# Lab notebook: a minibinder for a PepSY domain-containing protein

The target is the PepSY domain-containing protein from *Paracoccus yeei*; the sequence used may be only one domain of it.

Target sequence: MKRILLASTLIAFGAPAFADTDPTADQVAKIDEALAAMTCEVDADNIDVENDGSFDLDDVICADGQYDIKLNADFTEKERRKE

Starting binder, the first parent: QRITERVPEPRLEELDRPTVESVEFVDEEDGRPRVRTVLLRWERDGDRLLARARAFVRDVNSPTMTIADGDFTVVVGGRTETLPGARATLTYVQ

A model of the two together, with the target as the first chain:
């Protein structure tokens, strides 16, 4: 069986937003940095911005498993729940 | 760059749900040793196996991980994979 290697470079471009809950590129970058300090990552499509400026992160990948994480508006962790 | 033999490729028929694995290794960048962590999320897409990879790096003397920059290498199923950038998707047909 031949294995097909597909290496994909993800280039983050600002997508057209038609929903109020999408994060800005600056918010995504800051969330990425906060998560990196925890050895976690999230797909930007899985970030929702709440009315109070906090963030809901779905399907966050961390070194010890997958989590749903809530961040405060200042990008500190509010809570996490292991999936 | 240090190759790890610790990431087995899961079989599609055994992958009931997405699973997360992490590998840690040390390599050298500009004469400086670095600790790298690669997170792999395995998931099934029809008859294809996807691995979403995200790489992190720290200086050996620092406790703080940051998003890795540039290419990185991971060993998957005994094969050396060179991935561009800090985030990549690998696709396999078994």
């Amino acid at each position: 069986m031949k294995r097909i290697l597909l290496a994909s470079t993800l280039i983050a471009f600002g997508a057209p937003a038609f929903a109020d809950t999408d994060p800005t590129a600056d918010q995504v970058a800051k969330i990425d940095e906060a998560l990196a300090a925890m050895t976690c990552e999230v797909d930007a499509d899985n970030i929702d911005v709440e009315n109070d400026g906090s963030f809901d992160l779905d399907d966050v990948i961390c070194a010890d498993g997958q989590y749903d994480i809530k961040l405060n508006a200042d990008f500190t962790e509010k809570e996490r729940r292991k999936e | 760059q240090r190759i790890t033999e610790r990431v087995p490729e899961p079989r599609l028929e055994e992958l009931d749900r997405p699973t997360v694995e992490s590998v840690e290794f040390v390599d050298e960048e500009d004469g400086r040793p670095r600790v790298r962590t690669v997170l792999l999320r395995w998931e099934r897409d029809g008859d294809r196996l996807l691995a979403r990879a995200r790489a992190f790096v720290r200086d050996v003397n620092s406790p703080t991980m940051t998003i890795a920059d540039g290419d990185f290498t991971v060993v998957v199923g005994g094969r050396t994979e060179t991935l561009p950038g800090a985030r990549a998707t690998l696709t396999y047909v078994q």

Every structure and outcome below is a prediction model's view of the complex, not a laboratory measurement.

## Q94E

Gln94 is the binder's last residue, in a loop at the C-terminal end. In the parent it had no lasting contact with the target. The mutation swapped a neutral side chain for a negatively charged one of similar size.

Here's my read on Q94E: probably a loss in affinity, by prediction. Glu94 made no lasting contact either, so the contacts do not explain the result. The parent stayed as it was.

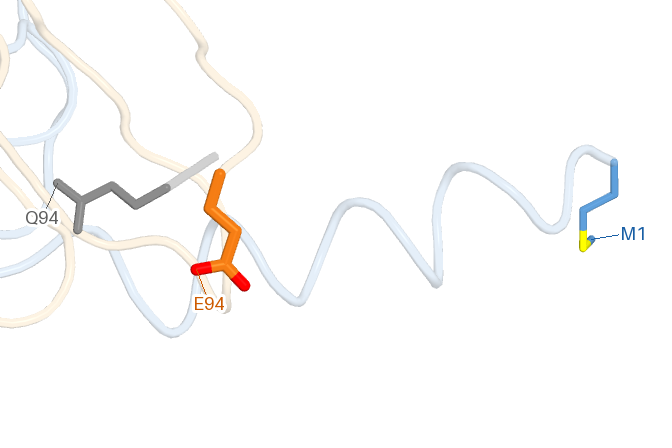
Close-up of Q94E with target residue Met1 drawn; the old side chain is gray, the new one orange and the target blue. Here and below, any dashes link polar atoms that lie close in one sampled model; only those that persist from model to model count as bonds in the text.

## L39I + T89P

Leu39, on the binder's second strand, lay against the target's Ile61, Cys62 and Ala63. Thr89, on the sixth strand, touched nothing on the target. This variant changed both.

Introducing L39I + T89P gave a predicted decline in binding, and the parent was kept. Ile39 reached only the target's Ala63, the pose shifted, and the binder's Arg87 lost its salt bridge with the target's Glu41. Proline lacks the backbone N-H that strands use for pairing, so T89P may have disturbed the sheet, but the pair cannot be separated.

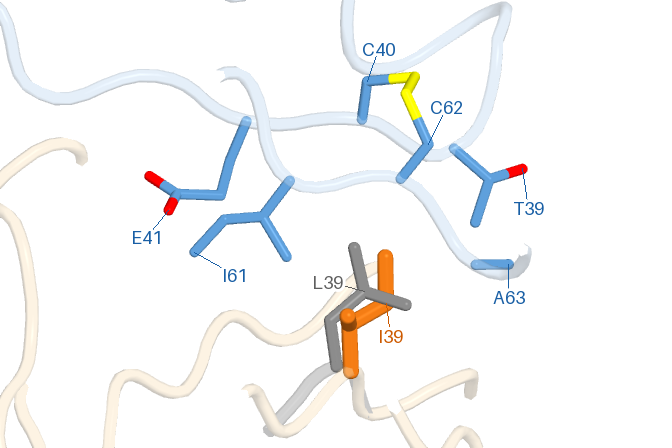
Close-up of L39I with target residues Thr39, Cys40, Glu41, Ile61, Cys62 and Ala63.

## R41Q + R52L

Both arginines sit on strands facing the target. Arg41 lay along the target's Ile61 and hydrogen-bonded to Gln66. Arg52 formed salt bridges with the target's Glu41 and Asp43.

Entry for R41Q + R52L: relative to the parent, binding was predicted to deteriorate, so neither mutation was carried forward. Gln41 kept only Ile61, and Leu52 had no lasting contact. The pose shifted, bringing Leu39 against the target's Thr39 and Met65 into a backbone hydrogen bond with Ala37. Leucine cannot pair with acids, so losing the Arg52 salt bridges is a plausible cause, though R41Q may have contributed.

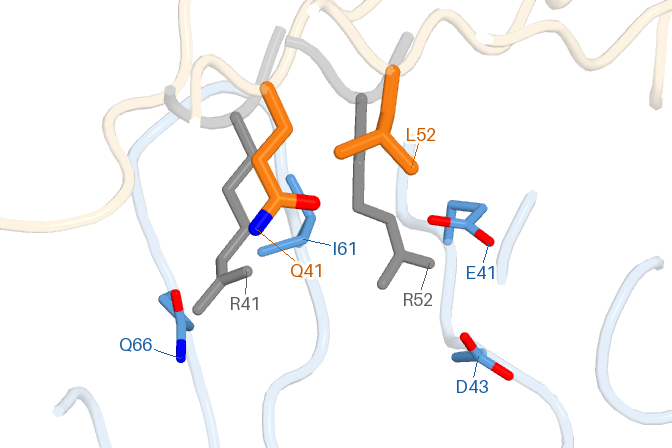
Close-up of R41Q + R52L with target residues Glu41, Asp43, Ile61 and Gln66.

## R87W

Arg87, on the binder's sixth strand, made salt bridges with the target's Asp32 and Glu41. The mutation replaced its positive charge with a large, uncharged aromatic ring.

If we introduced R87W, what we would see was looser predicted binding; the parent remained. The model did not settle on a reliable placement for this variant, so Trp87's contacts cannot be read. The likely reason is charge: tryptophan cannot form a salt bridge with either acid.

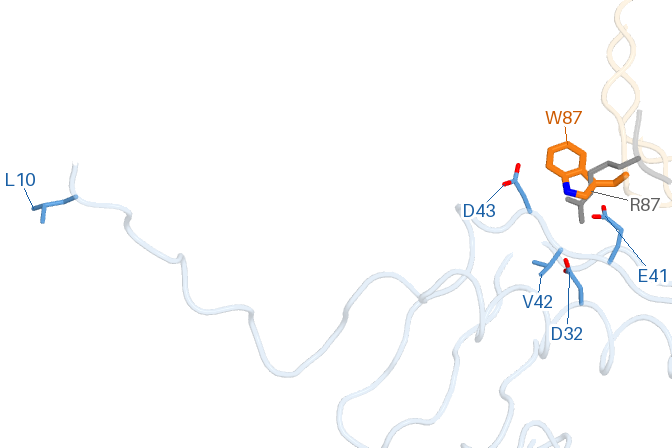
Close-up of R87W with target residues Leu10, Asp32, Glu41, Val42 and Asp43.

## R79K

Arg79 is on the binder's fifth strand and had no lasting contact with the target. Lysine is also long and positively charged.

In simulations of the complex, the R79K variant was predicted to bind about as favorably as the parent, which was retained. Lys79 made no lasting contact either. A swap that preserves charge, away from the contacts, would be expected to matter little.

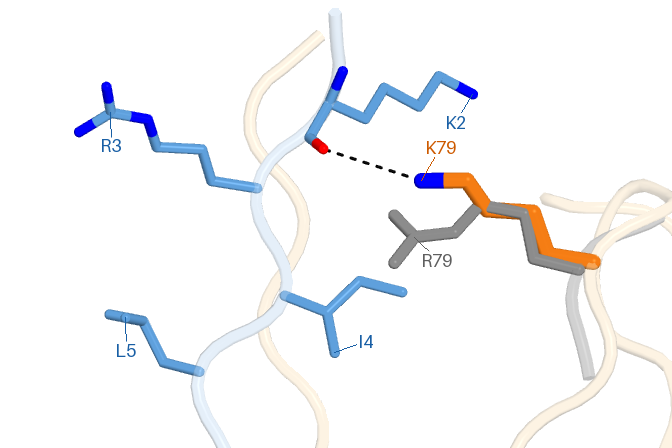
Close-up of R79K with target residues Lys2, Arg3, Ile4 and Leu5.

## A88Y

Ala88 neighbors Arg87 on the sixth strand but did not itself touch the target. The mutation put a bulky aromatic side chain in place of a very small one.

Here's my read on A88Y: probably a loss in affinity, by prediction, and the parent did not change. Tyr88 found no lasting contact of its own, although the binder's Leu39 now also met the target's Thr39. The extra bulk may have been poorly tolerated, but the contacts do not show how.

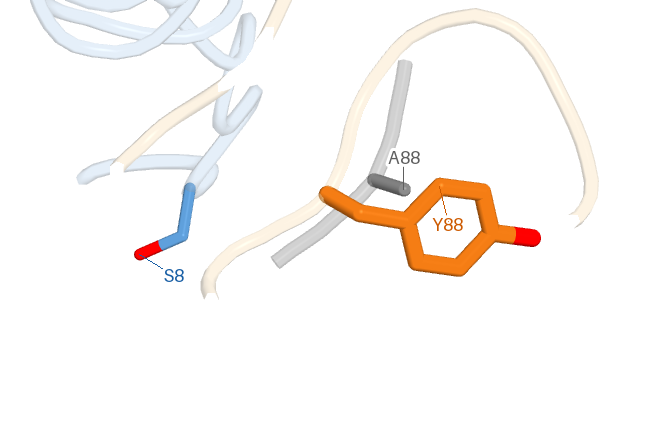
Close-up of A88Y with target residue Ser8.

## A88R

The same alanine was next replaced by arginine, which is long and positively charged. The starting point was again an Ala88 with no target contact.

Introducing A88R gave a predicted decline in binding, and Ala88 stayed in the parent. Arg88 gained no lasting contact. Size is the feature shared with A88Y, so a preference for a small side chain here is a reasonable inference, though the contacts alone do not establish it.

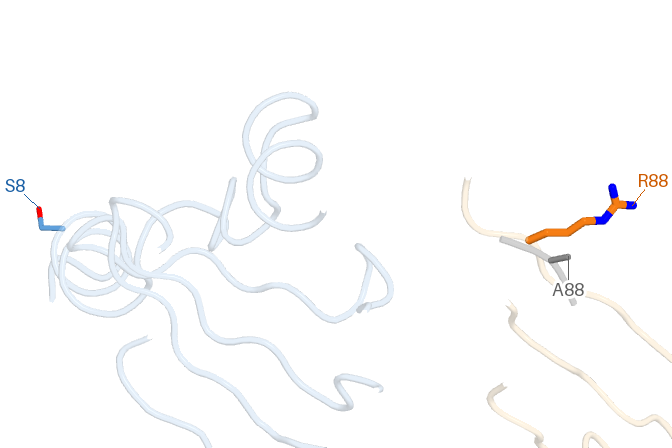
Close-up of A88R with target residue Ser8.

## M65P

Met65 lies in a binder loop, where it had only light contact with the target's Ala36, Ala37 and Thr39. The mutation exchanged a flexible side chain for proline's compact ring.

Entry for M65P: relative to the parent, binding was predicted to improve. M65P was carried forward, making this variant the new parent. Pro65 settled firmly against the target's Ala37. A rigid, nonpolar residue may suit this small alanine surface better than a flexible chain.

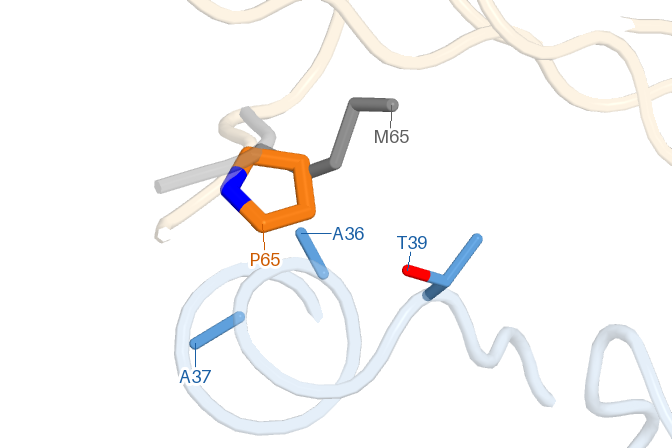
Close-up of M65P with target residues Ala36, Ala37 and Thr39.

## R52H + T64F

In the new parent, Arg52 made only slight contact with the target's Asp43. Thr64, in the loop just before Pro65, rested against the target's Ala37. This variant changed both.

If we introduced R52H + T64F, what we would see was much looser predicted binding, so the parent held. No trustworthy placement emerged, leaving the new contacts unknown. Phenylalanine is far larger than threonine and may not have fitted beside the alanine, but the weaker charge of histidine could also have contributed.

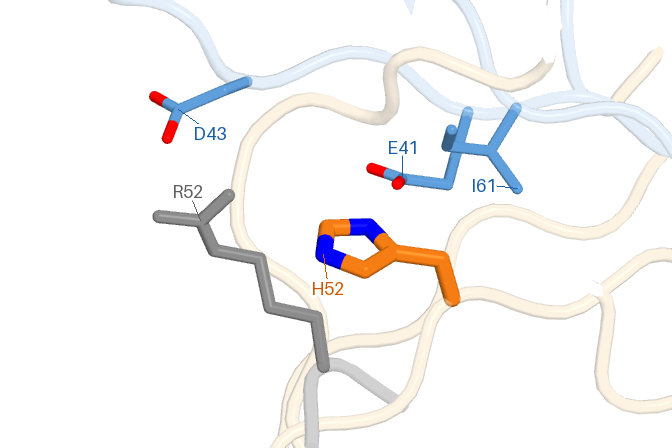
Close-up of R52H, the variant laid onto the earlier design's pose, with target residues Glu41, Asp43 and Ile61.

## P65M + D71P

P65M restored the methionine of the starting binder, removing the proline that lay against the target's Ala37. Asp71, in another part of the binder's loops, had no lasting target contact and became proline.

In simulations of the complex, the P65M + D71P variant was predicted to bind less favorably than the parent, and Pro65 was retained. Met65 returned to light contact with Ala36, Ala37 and Thr39, while Pro71 touched nothing. The loss fits the earlier comparison of methionine and proline at position 65, but D71P may have added to it.

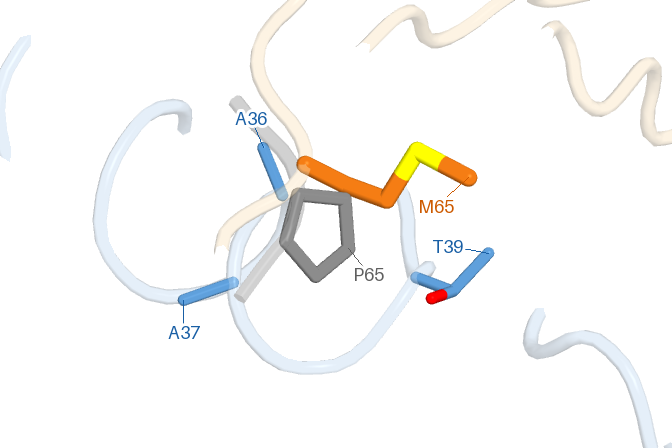
Close-up of P65M with target residues Ala36, Ala37 and Thr39.

## F56Y

Phe56, on the binder's third strand, lay against the target's Ala36, Thr39 and Cys40. Tyrosine keeps the aromatic ring and adds a hydroxyl group.

Here's my read on F56Y: probably a loss in affinity, by prediction; Phe56 remained in the parent. Tyr56 still met Ala36 and Thr39, and its side chain hydrogen-bonded to the backbone of Cys40. That new bond evidently did not compensate, perhaps because a polar group is less at home in a mostly nonpolar contact.

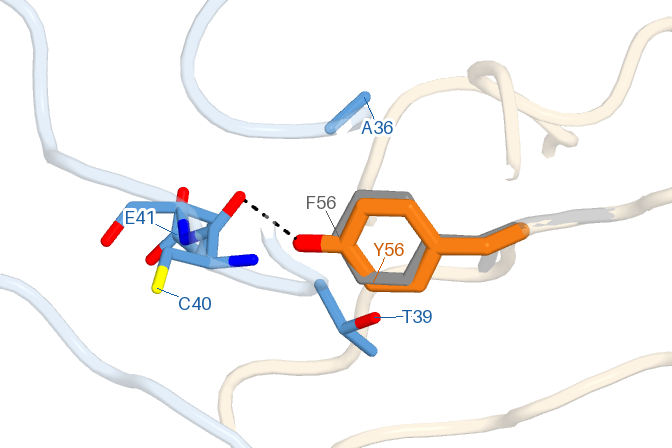
Close-up of F56Y with target residues Ala36, Thr39, Cys40 and Glu41.

## F56M

The same phenylalanine, with the same three target neighbors, was replaced by methionine, which is nonpolar but flexible and has no ring.

Introducing F56M gave a large predicted decline in binding, and the parent was unchanged. The model offered no dependable placement, so Met56's contacts are unknown. Since tyrosine's loss was smaller, the aromatic ring itself appears to matter.

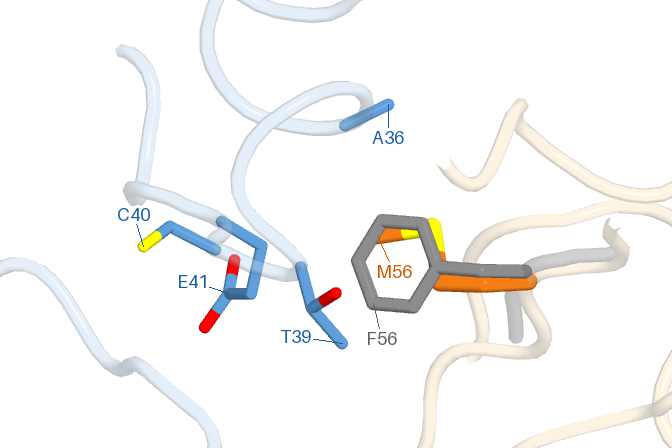
Close-up of F56M, the variant laid onto the earlier design's pose, with target residues Ala36, Thr39, Cys40 and Glu41.

## R87N

In this parent, Arg87 formed a salt bridge with the target's Asp32. Asparagine is polar but shorter and uncharged.

Entry for R87N: relative to the parent, binding was predicted to deteriorate, and Arg87 was kept. Asn87 had no lasting contact, and the pose shifted. As with R87W, the positive charge was gone, which is the simplest explanation for both losses.

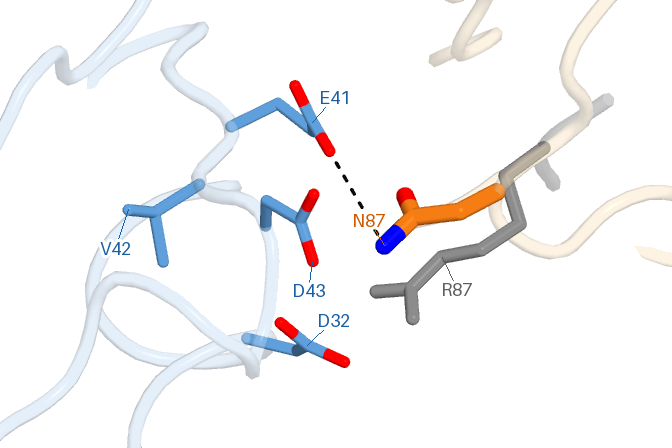
Close-up of R87N with target residues Asp32, Glu41, Val42 and Asp43.

## F56I

Phe56 still lay against the target's Ala36, Thr39 and Cys40. Isoleucine is nonpolar, branched and smaller, without a ring.

If we introduced F56I, what we would see was much looser predicted binding; the parent was retained. Again the placement was too uncertain to read contacts from. The result agrees with F56M: being nonpolar was apparently not enough without the ring.

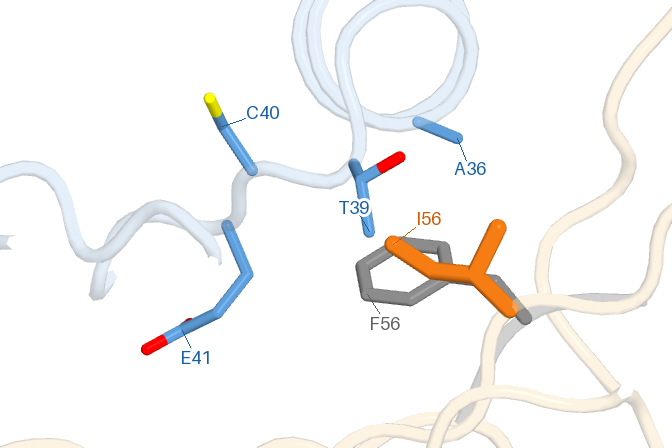
Close-up of F56I, the variant laid onto the earlier design's pose, with target residues Ala36, Thr39, Cys40 and Glu41.

## L39Y + I67L

In the parent, Leu39 touched the target's Thr39, Ile61, Cys62 and Ala63. Ile67, in a binder loop, lay against the target's Asp32 and Ala36. This variant changed both residues.

In simulations of the complex, the L39Y + I67L variant was predicted to bind far less favorably than the parent, which stood. With no reliable placement, the new contacts are unknown. Tyrosine's size and hydroxyl may not suit the space leucine filled, but I67L cannot be ruled out as a cause.

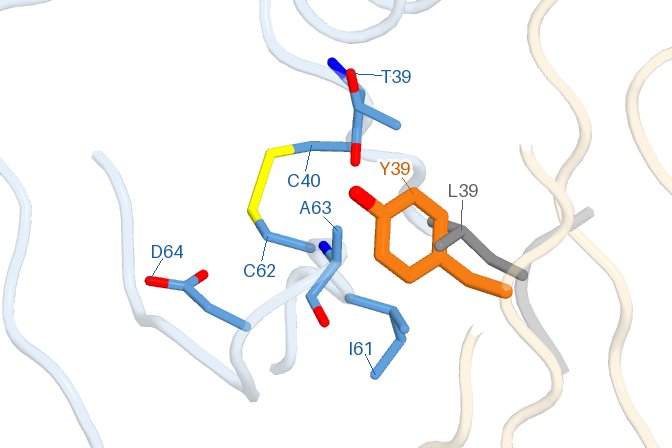
Close-up of L39Y, the variant laid onto the earlier design's pose, with target residues Thr39, Cys40, Ile61, Cys62, Ala63 and Asp64.

## L39F + I67E

The same two positions were changed again, Leu39 to a nonpolar aromatic residue and Ile67 to a negatively charged one. Their contacts in the parent were as before.

Here's my read on L39F + I67E: probably a large loss in affinity, by prediction, with nothing carried forward. The placement was again unreliable. Glu67 would bring negative charge near the target's Asp32, which may repel it, but L39F could also be responsible.

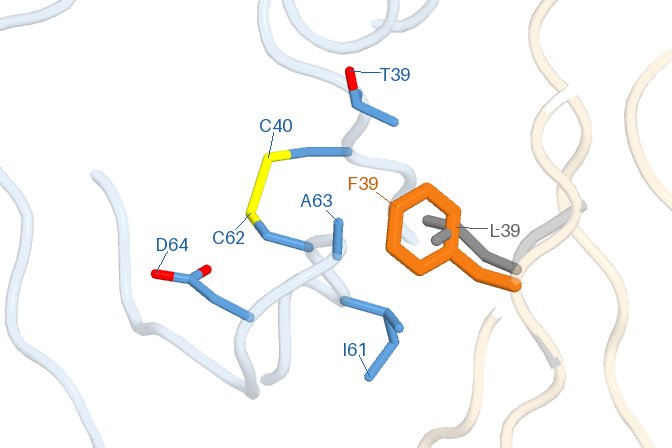
Close-up of L39F, the variant laid onto the earlier design's pose, with target residues Thr39, Cys40, Ile61, Cys62, Ala63 and Asp64.

## V20I + R41M

Val20, on the binder's first strand, and Arg41, on its second, both lay against the target's Ile61. This variant lengthened the first side chain and removed the charge of the second.

Introducing V20I + R41M brought no clear shift in predicted binding, and the parent was kept. Ile20 touched Ile61 and Gly65; Met41 touched Ile61 and the target's Glu41. Both replacements preserved nonpolar contact with Ile61, which may explain the near-even result, though opposing effects could have canceled.

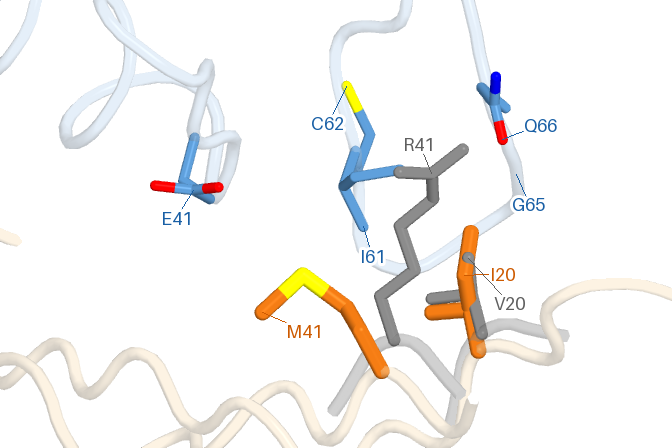
Close-up of V20I + R41M with target residues Glu41, Ile61, Cys62, Gly65 and Gln66.

## V20L + I67Y

Val20 still lay against the target's Ile61, and Ile67 against Asp32 and Ala36. This variant introduced a longer nonpolar side chain at position 20 and an aromatic one with a hydroxyl at position 67.

Entry for V20L + I67Y: relative to the parent, binding was predicted to improve greatly. Both mutations were carried forward into a new parent, alongside M65P. Leu20 reached the target's Cys40, Glu41, Ile61 and Cys62. Tyr67 met Ala29, Asp32 and Glu33, hydrogen-bonded to Asp32, and made a backbone hydrogen bond to Glu33.

The pose shifted too. Pro18 gained Ile61, Leu39 gained Ala36 and Arg41 gained Glu41, while Ser22 lost Ala63, Thr37 lost Thr39 and Leu39 lost Ile61. Tyrosine can combine ring contact with hydrogen bonding, a plausible advantage here, but the two mutations' shares remain unknown.

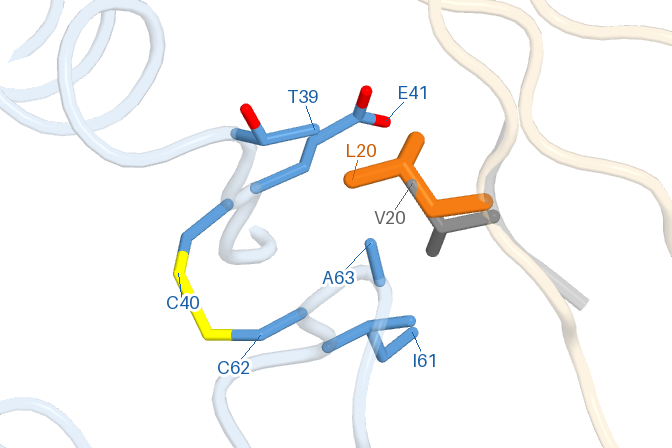
Close-up of V20L, the old binder laid onto the new pose, with target residues Thr39, Cys40, Glu41, Ile61, Cys62 and Ala63.

## F56L

In the new pose, Phe56 lay against the target's Asp32, Glu33 and Ala36. Leucine is nonpolar but smaller and has no ring.

If we introduced F56L, what we would see was much looser predicted binding, so Phe56 stayed. Leu56 kept only Ala36. Elsewhere, Arg41 lost its salt bridge with the target's Glu41, and Tyr67 lost both its contact with Ala29 and its backbone hydrogen bond to Glu33. Leucine probably could not replace the broad contact of the aromatic ring.

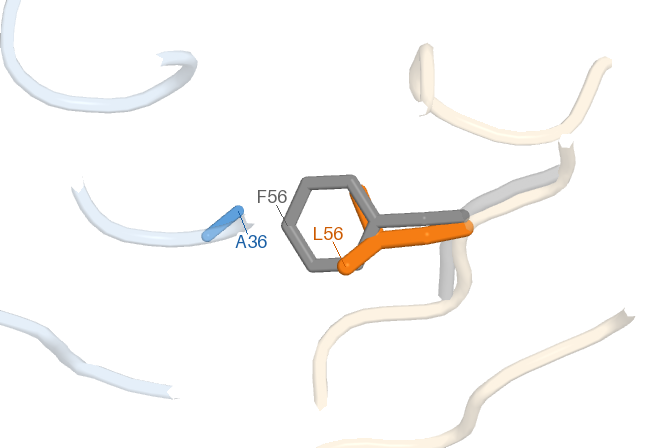
Close-up of F56L, the old binder laid onto the new pose, with target residue Ala36.

## The final design

The best design was the last parent, carrying V20L, M65P and I67Y. Its predicted binding was far better than the starting binder's, and the model was confident of the interface.

Final binder: QRITERVPEPRLEELDRPTLESVEFVDEEDGRPRVRTVLLRWERDGDRLLARARAFVRDVNSPTPTYADGDFTVVVGGRTETLPGARATLTYVQ

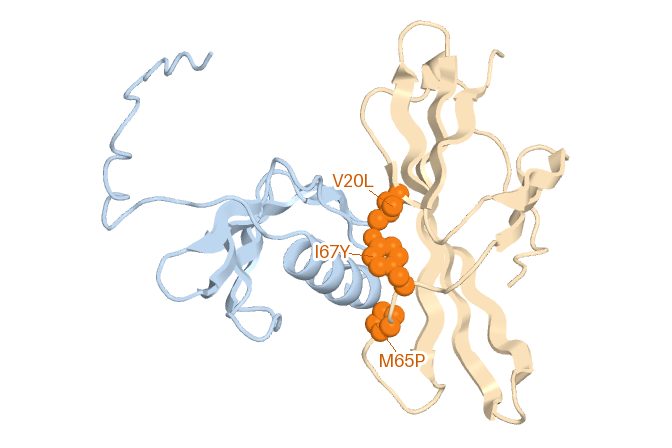
The whole final complex, with the target pale blue, the binder pale orange and the side chains that differ from the start shown as orange spheres.

## What this target wants from a binder

The predictions favor an aromatic, nonpolar residue at binder position 56. Phenylalanine outperformed tyrosine, and methionine, isoleucine and leucine each fared much worse, so aliphatic replacements are best avoided.

They also favor positive charge facing the target's acids. Arg87 pairs with Asp32, and both uncharged replacements weakened predicted binding. Arg54, never varied, pairs with Asp32 and Glu41. Arg41 pairs with Glu41 and Asp43 in the final design, but its importance is less certain: R41M came with no clear change alongside V20I. Both variants that altered Arg52 did worse, though each carried a second mutation.

In the loop, proline at position 65 is favored over methionine against Ala36 and Ala37. Tyrosine at 67 and leucine at 20 arrived together with a large predicted gain. The first meets Ala29, Asp32 and Glu33, the second Cys40, Glu41, Ile61 and Cys62, but neither has been shown to help alone.

Leucine at 39 looks worth keeping, since every variant that replaced it did worse, always with another mutation present. Position 88 appears to prefer small alanine over tyrosine or arginine, for reasons the contacts do not reveal. Overall, the predictions favor a nonpolar surface with a well-placed aromatic ring, framed by arginines, and advise against giving up the charge at position 87 or the ring at position 56.